# Shaping an antibody Fv against Copper-exporting P-type ATPase A

The target is Copper-exporting P-type ATPase A from Enterobacterales, possibly a single domain of it: MSHTIDLTLDGLSCGHCVKRVKESLEQRPDVESADVTIDHAAVTGSASAQALIDTIKQAGYGRS

The starting Fv, numbered sequentially along each chain: VH: QVQLVQSGAEVKKPGSSVKVSCKASGYSFSDQAFHWVRQAPGQGLEWMGEIFPSFRAIDYNQRFKGRVTITADESTSTAYMELSSLRSEDTAVYYCARNDYDDSKALDIWGQGTLVTVSS VL: DIVMTQTPLSLSVTPGQPASISCRSSQSLLDSNGKANLHWYLQKPGQSPQLLIYEASNRASGVPDRFSGSGSGTDFTLKISRVEAEDVGVYYCMQNLLSPTTFGQGTKLEIK

This is the structural model for those sequences.
């Protein structure tokens, strides 16, 4: 069943970082859509929260 | 060592709410996800939801639809689960469990469980 | 939701004999990194569940090597090479590939 997971993002500092995160999330077969801003993502689909967070980290978020 | 210590048993009337706490000991709270799993007497395990505190990300099992609220307080290393509009079938042991976000996704540490009895 | 089906639901085993528990998922649990999102837990009488096997085949810390897991895709097996009295309890498989996380019904292991 499809649903939306909201995530608070920390460390997105530029527009191409937002675009990269959105594209990485939307490339997943279990994601229908992702609305990404500098401080938030709303991801609709069937992906688990863990999977979404893994994808965000791989796209560069959380490198501190 | 990481340990999860839950609040004590509760007896509740139908229609009320319960809030169970789960305190993590250790320094790695921000890299952990916390899950709530319940078990009715003589029954199997039922996942209720999860929270990733550093992302404030929360995922709920839709079968609890609007009755469950999961929160976390990073300053006290404590996760909470509140279940509202209680019914007799909500009588169960409520477990918190964690996974180390940067390791396996398995629930490797479990709390001792909190018995919630819903009785009129 | 991904349905997890365990067989058998109950086992009665003579100490020293092997045991095998099957877990079948309604769809593949393999993620894009090639990992199986299937885990095994044991709940001993009166205790919280404890992790035995993660990602189908990896033993958790402190788990004896008589426990092993195998399988991929939709069919997974937990084996105990020689059952001991301390192995009594209910075994659960769990998937966390897709939300919601789901468990099998449990397999109760008893000693004859």
């Amino acid at each position: 069943m499809s649903h939306t997971i909201d995530l608070t993002l920390d460390g997105l500092s530029c527009g191409h970082c937002v675009k990269r995160v959105k594209e990485s999330l939307e490339q997943r077969p279990d994601v229908e859509s992702a609305d990404v801003t500098i401080d938030h993502a709303a991801v609709t689909g069937s992906a688990s929260a863990q999977a979404l967070i893994d994808t965000i980290k791989q796209a560069g978020y959380g490198r501190s | 060592q990481v340990q999860l210590v839950q609040s004590g048993a509760e007896v509740k009337k139908p229609g009320s709410s319960v809030k169970v706490s789960c305190k993590a000991s250790g320094y790695s709270f921000s890299d952990q996800a916390f899950h709530w799993v319940r078990q009715a007497p003589g029954q199997g395990l039922e996942w209720m939801g999860e929270i990733f505190p550093s992302f404030r990300a929360i995922d709920y099992n839709q079968r609890f639809k609007g009755r469950v609220t999961i929160t976390a307080d990073e300053s006290t290393s404590t996760a909470y689960m509140e279940l509202s509009s209680l019914r007799s079938e909500d009588t169960a042991v409520y477990y918190c469990a964690r996974n180390d976000y940067d390791d396996s996704k398995a629930l490797d540490i479990w709390g001792q469980g909190t018995l919630v009895t819903v009785s009129s | 939701d991904i349905v997890m089906t365990q067989t058998p639901l109950s086992l009665s085993v003579t100490p020293g004999q092997p045991a095998s528990i099957s877990c079948r998922s309604s769809q593949s649990l393999l993620d894009s990194n090639g990992k199986a999102n299937l885990h095994w837990y044991l709940q001993k009488p009166g205790q919280s569940p404890q992790l035995l096997i993660y990602e189908a085949s990896n033993r958790a810390s402190g788990v004896p090597d008589r426990f092993s897991g195998s399988g991929s895709g939709t069919d997974f097996t937990l084996k105990i090479s020689r059952v001991e009295a301390e192995d009594v309890g209910v075994y659960y498989c769990m998937q966390n590939l897709l939300s919601p996380t789901t468990f099998g019904q449990g397999t109760k292991l008893e000693i004859k």

The structures and binding effects described here come from computational prediction, so they are plausible estimates rather than measurements.

## The heavy-chain loops against the target's helix and strand

The first step changes heavy-chain Phe52 to Tyr and Lys105 to Asp, and predicted binding is far weaker. In the starting design, Phe52 lies against the target's helical Ala49, Gln50 and Ile53, while Lys105 touches target Gln50 and forms a salt bridge with target Asp54. The variant cannot be placed reliably on the target, so its contacts are unknown. Charge repulsion from Asp54 or a poorly accommodated hydroxyl could each contribute. The starting sequence remains the working design, the one we mutate and compare against.

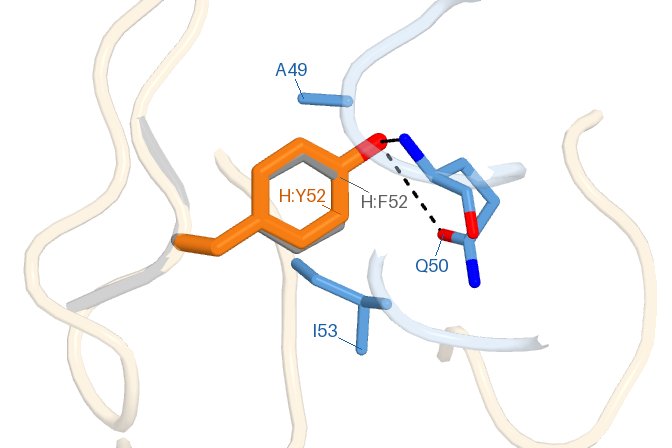
Heavy-chain Phe52 to Tyr, with the old side chain in gray, the new one in orange, and target Ala49, Gln50 and Ile53 in blue. Dashes in these pictures mark polar contacts in a single prediction; the text counts only contacts that most of the models share.

Next, heavy-chain Phe55 to Tyr is paired with Ala57 to Leu, and the result ranks far worse. Phe55 sits among target Leu7, Ile53, Lys57 and Tyr61, and its backbone hydrogen-bonds to that of target Thr8. Ala57 also touches Leu7, on the target's strand. No dependable complex emerges for the variant. Both mutations add bulk, so crowding is a reasonable guess.

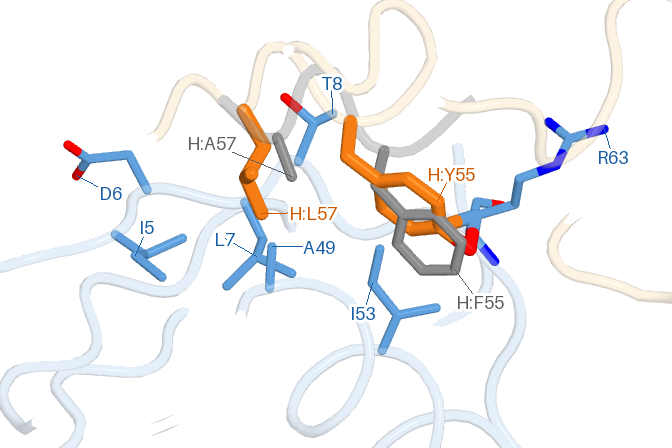
Heavy-chain Phe55 to Tyr and Ala57 to Leu, near target Ile5, Leu7, Thr8 and Ile53.

Combining heavy-chain Ala57 to Tyr with Tyr101 to Ser is predicted to weaken binding greatly. One mutation puts a large ring where a methyl group meets target Leu7, and the other removes a ring that covers target Gln50 and Ile53. With the new arrangement uncertain, either excess bulk or lost contact could be responsible.

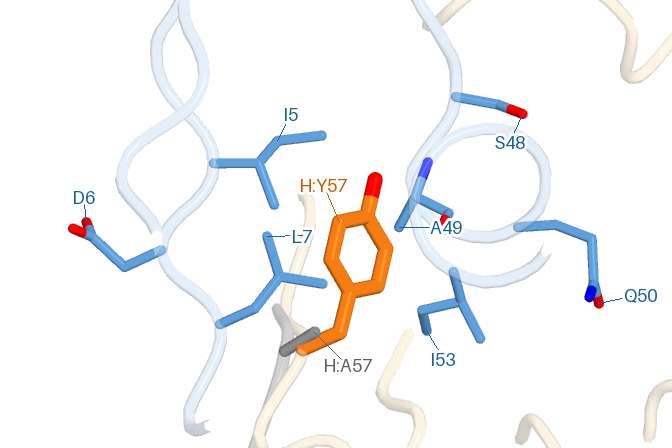
Heavy-chain Ala57 to Tyr, overlaid on the working design's pose near target Ile5, Leu7, Ala49 and Ile53.

With heavy-chain Phe55 to Gln and Asp59 to Val, the design ranks much worse. Glutamine brings a polar amide into the largely nonpolar surroundings of Phe55. Asp59 rests on target Ile5 and hydrogen-bonds to target His3, a bond that valine's side chain cannot make. The variant has no well-defined binding mode, and the two effects cannot be separated.

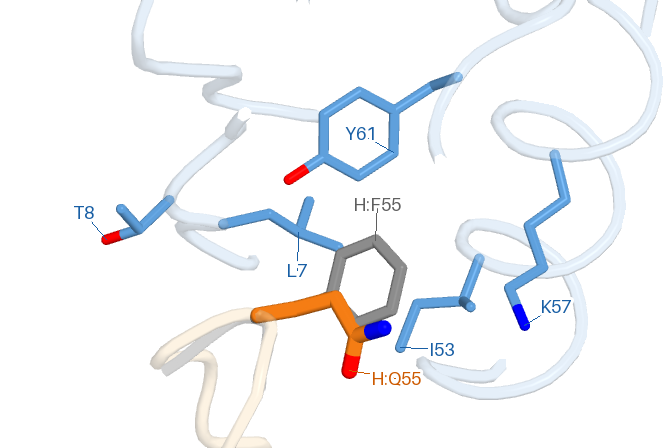
Heavy-chain Phe55 to Gln, overlaid on the working design's pose among target Leu7, Thr8, Ile53, Lys57 and Tyr61.

Heavy-chain Glu50 to Tyr, tried alone, makes predicted binding far weaker. Glu50 only grazes target Ala49 and Gln50, and the variant's placement is unresolved, so the contacts do not explain the loss. There may be no room for a ring here.

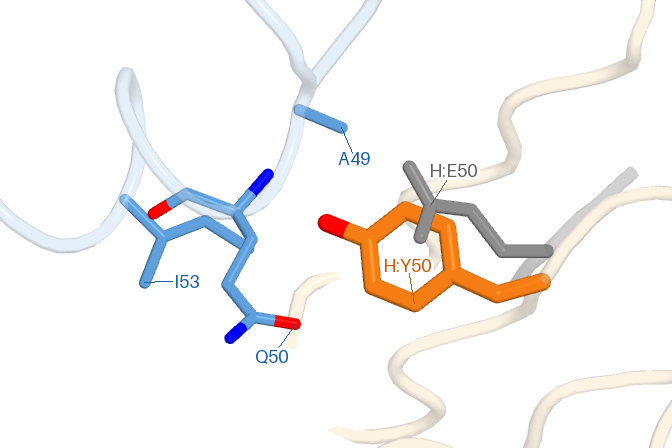
Heavy-chain Glu50 to Tyr, beside target Ala49, Gln50 and Ile53.

The following step, heavy-chain Phe52 to Pro, ranks far worse. Proline removes the aromatic surface facing target Ala49, Gln50 and Ile53, and it also restricts the backbone. The prediction settles on no clear complex, but lost packing or a distorted CDR-H2 loop are both plausible causes.

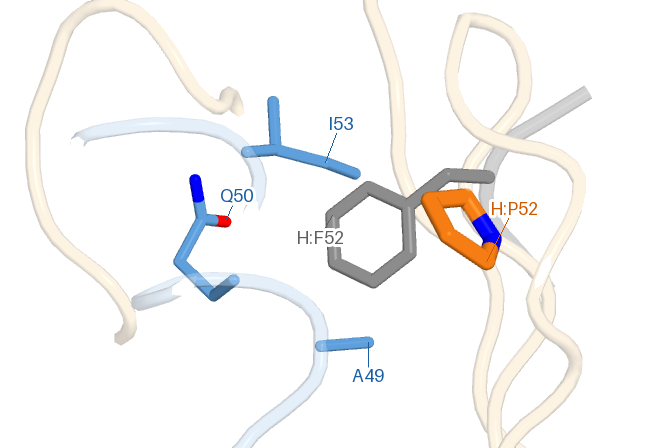
Heavy-chain Phe52 to Pro, overlaid on the working design's pose by target Ala49, Gln50 and Ile53.

When heavy-chain Phe52 to Pro comes with light-chain Asn96 to Asp, predicted binding is again far weaker than for the working design. Asn96 makes only glancing contact with target Ser48, and the variant's geometry is unreliable. Since the proline alone produces a large loss, we learn only that Asp96 does not rescue it.

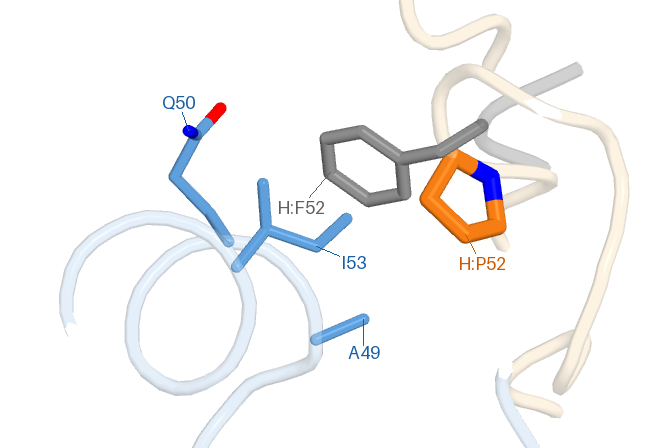
Heavy-chain Phe52 to Pro from the double mutant, overlaid on the working design's pose by target Ala49, Gln50 and Ile53.

Changing heavy-chain Phe55 to Val is predicted to weaken binding. Valine is hydrophobic, but probably too short to span target Leu7 on the strand and Ile53 and Lys57 on the helix. Its own contacts cannot be read with confidence. Together with the tyrosine and glutamine variants, this suggests a preference for phenylalanine's particular shape and nonpolar ring.

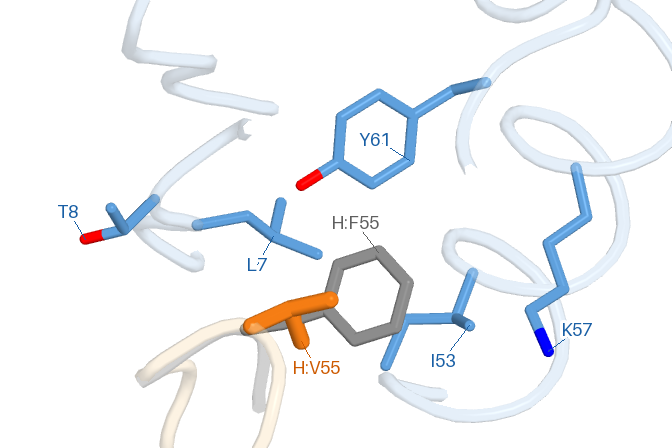
Heavy-chain Phe55 to Val, overlaid on the working design's pose among target Leu7, Thr8, Ile53, Lys57 and Tyr61.

Heavy-chain Lys105 to Phe ranks worse. A ring might still lean on target Gln50, but it cannot reproduce the salt bridge to target Asp54. Although the variant gives no trustworthy structure of the complex, a flexible, positive side chain seems better suited to this polar patch. The working design is still the starting sequence.

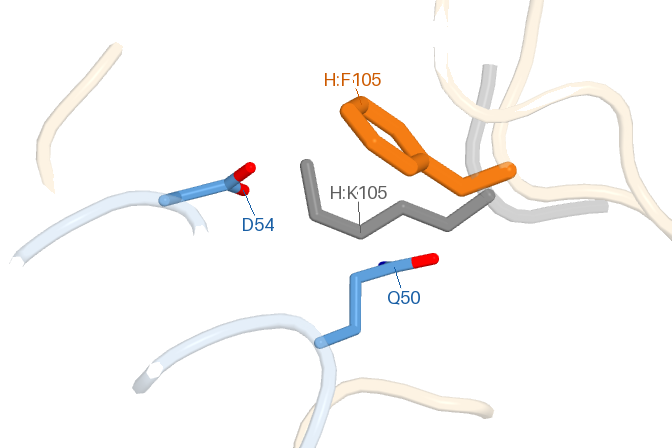
Heavy-chain Lys105 to Phe, beside target Gln50 and Asp54.

## CDR-H1 and its neighbouring loops

Heavy-chain Ala33 to Phe together with Arg56 to His is predicted to strengthen binding. Ala33 has no consistent contact with the target, whereas Phe33 lies against target Ala49, Gln50 and Ile53. His56 touches target Thr8, as the arginine did.

The neighbours adjust too. Heavy-chain Phe52 gives up target Ala49 and Gln50, heavy-chain Phe55 gains target Leu9, and heavy-chain Tyr101 now contacts and hydrogen-bonds to target Asp54. Fuller coverage of the helix is an appealing explanation, but neither mutation is tested alone here. Both enter the working design.

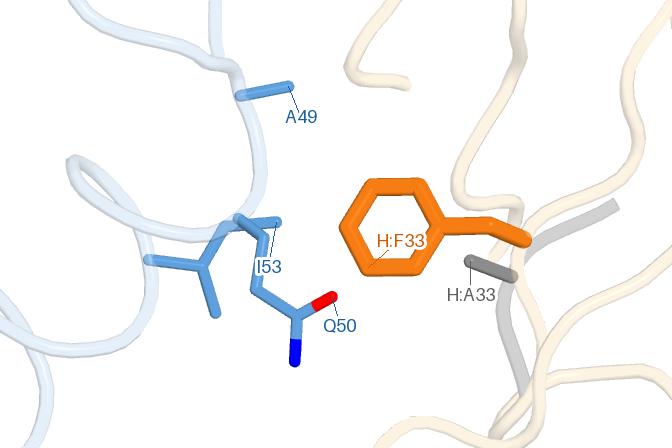
Heavy-chain Ala33 to Phe, beside target Ala49, Gln50 and Ile53.

On this background, heavy-chain Ala57 to Arg with light-chain Leu98 to Thr ranks far worse. Ala57 sits against target Leu7, while Leu98 only brushes target Asp30 and Ser46. Where the new side chains lie is uncertain. Leucine, tyrosine and arginine at heavy-chain position 57 all accompany large losses, which suggests a tight space, although each comes with a second mutation.

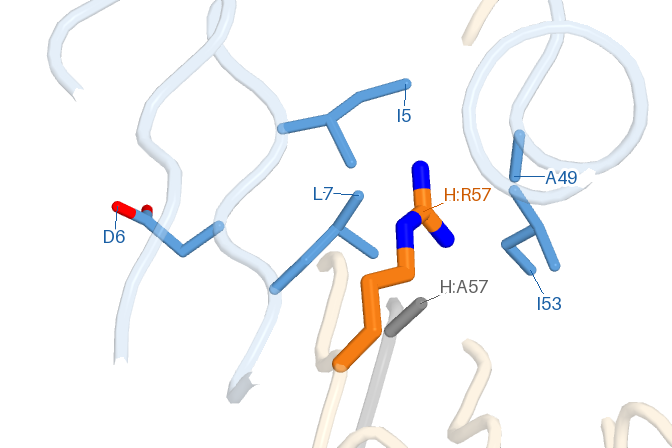
Heavy-chain Ala57 to Arg, near target Ile5, Asp6, Leu7, Ala49 and Ile53.

## The light-chain loops and the polar contacts

After light-chain Ser32 to Glu, predicted binding is stronger. The serine in CDR-L1 makes no lasting contact, but the longer, negatively charged glutamate forms a salt bridge with Arg28 in a target loop. This single mutation probably helps by adding a charge pair while leaving the existing interface intact. It joins the working design.

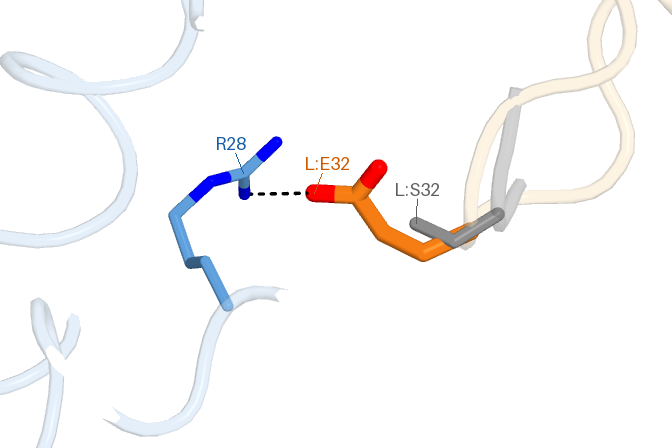
Light-chain Ser32 to Glu, beside target Arg28.

Light-chain Ser99 to Asn is predicted to weaken binding sharply. In the working design, Ser99 hydrogen-bonds to target His3 and makes a backbone-to-backbone hydrogen bond with target Ser46. Asn99 keeps neither and merely skims target Ser48 and Ala49. Heavy-chain Gln62 also loses contact with target Met1, as does light-chain Leu98 with target Asp30. The larger side chain may displace CDR-L3, which would show how even a backbone bond can depend on side-chain fit.

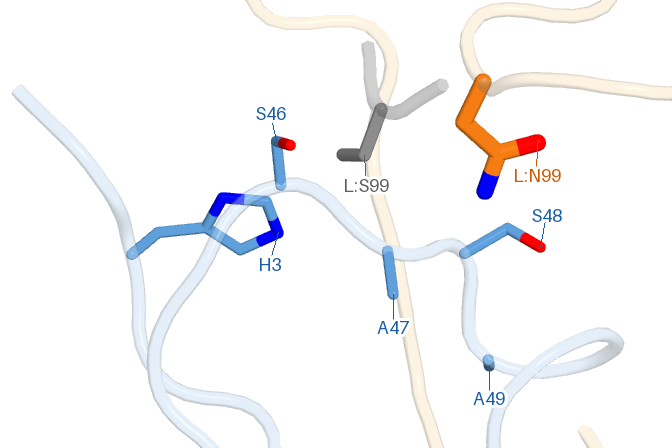
Light-chain Ser99 to Asn, near target His3, Ser46, Ala47, Ser48 and Ala49.

Pairing heavy-chain Asp103 to Glu with light-chain Asn33 to Lys leaves predicted binding about the same. Neither acid at position 103 engages the target consistently, and nor does Asn33. Lys33 forms a salt bridge with target Asp54, while heavy-chain Gln62 loses its contact with target Met1. A new salt bridge need not bring a net gain, perhaps because both charges must shed some water to pair. These mutations are not kept.

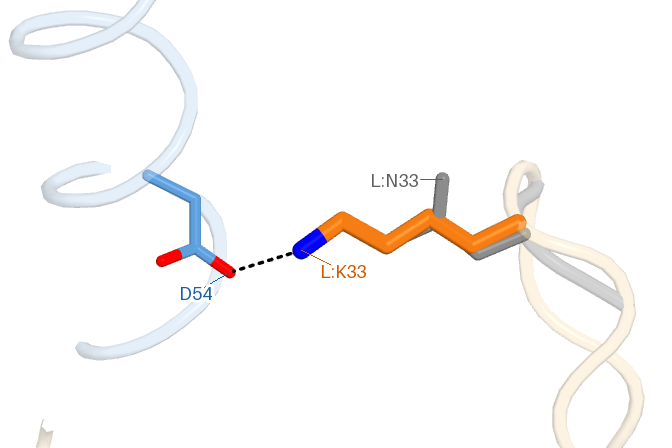
Light-chain Asn33 to Lys, beside target Asp54.

With heavy-chain His56 to Arg and Lys105 to Arg, the ranking is essentially unchanged. In the current working design, His56 touches target Thr8 and also hydrogen-bonds to target Arg63, while Lys105 touches target Gln50 but no longer pairs with Asp54. Arg56 retains the Thr8 contact without the hydrogen bond, and Arg105 retains Gln50 and restores the salt bridge. The loss and gain may cancel, or both may matter little. The working design stays as it is.

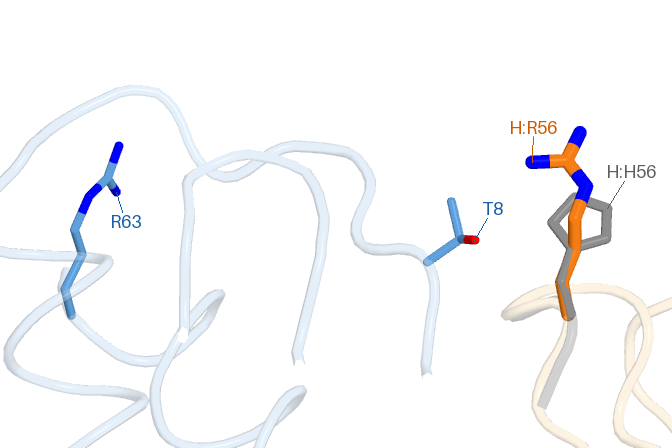
Heavy-chain His56 to Arg, beside target Thr8 and Arg63.

## The interface as a whole

The best design carries heavy-chain Ala33 to Phe, heavy-chain Arg56 to His and light-chain Ser32 to Glu. It ranks far better than the start, and its interface is predicted with moderate confidence.

Its sequence is: VH: QVQLVQSGAEVKKPGSSVKVSCKASGYSFSDQFFHWVRQAPGQGLEWMGEIFPSFHAIDYNQRFKGRVTITADESTSTAYMELSSLRSEDTAVYYCARNDYDDSKALDIWGQGTLVTVSS VL: DIVMTQTPLSLSVTPGQPASISCRSSQSLLDENGKANLHWYLQKPGQSPQLLIYEASNRASGVPDRFSGSGSGTDFTLKISRVEAEDVGVYYCMQNLLSPTTFGQGTKLEIK

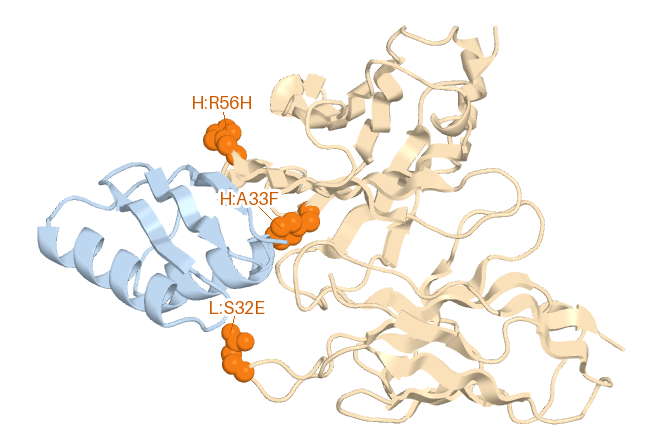
The final complex, with the target in pale blue, the binder in pale orange, and the side chains that differ from the start as orange spheres.

The predictions favor aromatic coverage of the target's helix around Ile53, supplied by heavy-chain Phe33, Phe52 and Tyr101. Heavy-chain Phe55 extends that coverage to target Leu7 and Leu9 while pairing with the backbone of target Thr8. Small residues appear preferable at heavy-chain position 57, where alanine meets target Leu7, and at light-chain position 99, where serine bonds to target His3 and Ser46.

Around this core, the predictions favor an acidic side chain at light-chain position 32 to meet target Arg28. The best design also holds hydrogen bonds from heavy-chain Asp59, Asn99 and Tyr101 to target His3, Gln50 and Asp54, respectively. At heavy-chain positions 56 and 105, histidine with lysine serves about as well as a pair of arginines.

The changes to avoid, judging by the single mutations, are tyrosine at heavy-chain 50, proline at 52, valine at 55, phenylalanine at 105, and asparagine at light-chain 99. The paired mutations warn, less firmly, against bulk at heavy-chain 57, added polarity at heavy-chain 55, and a negative charge facing target Asp54.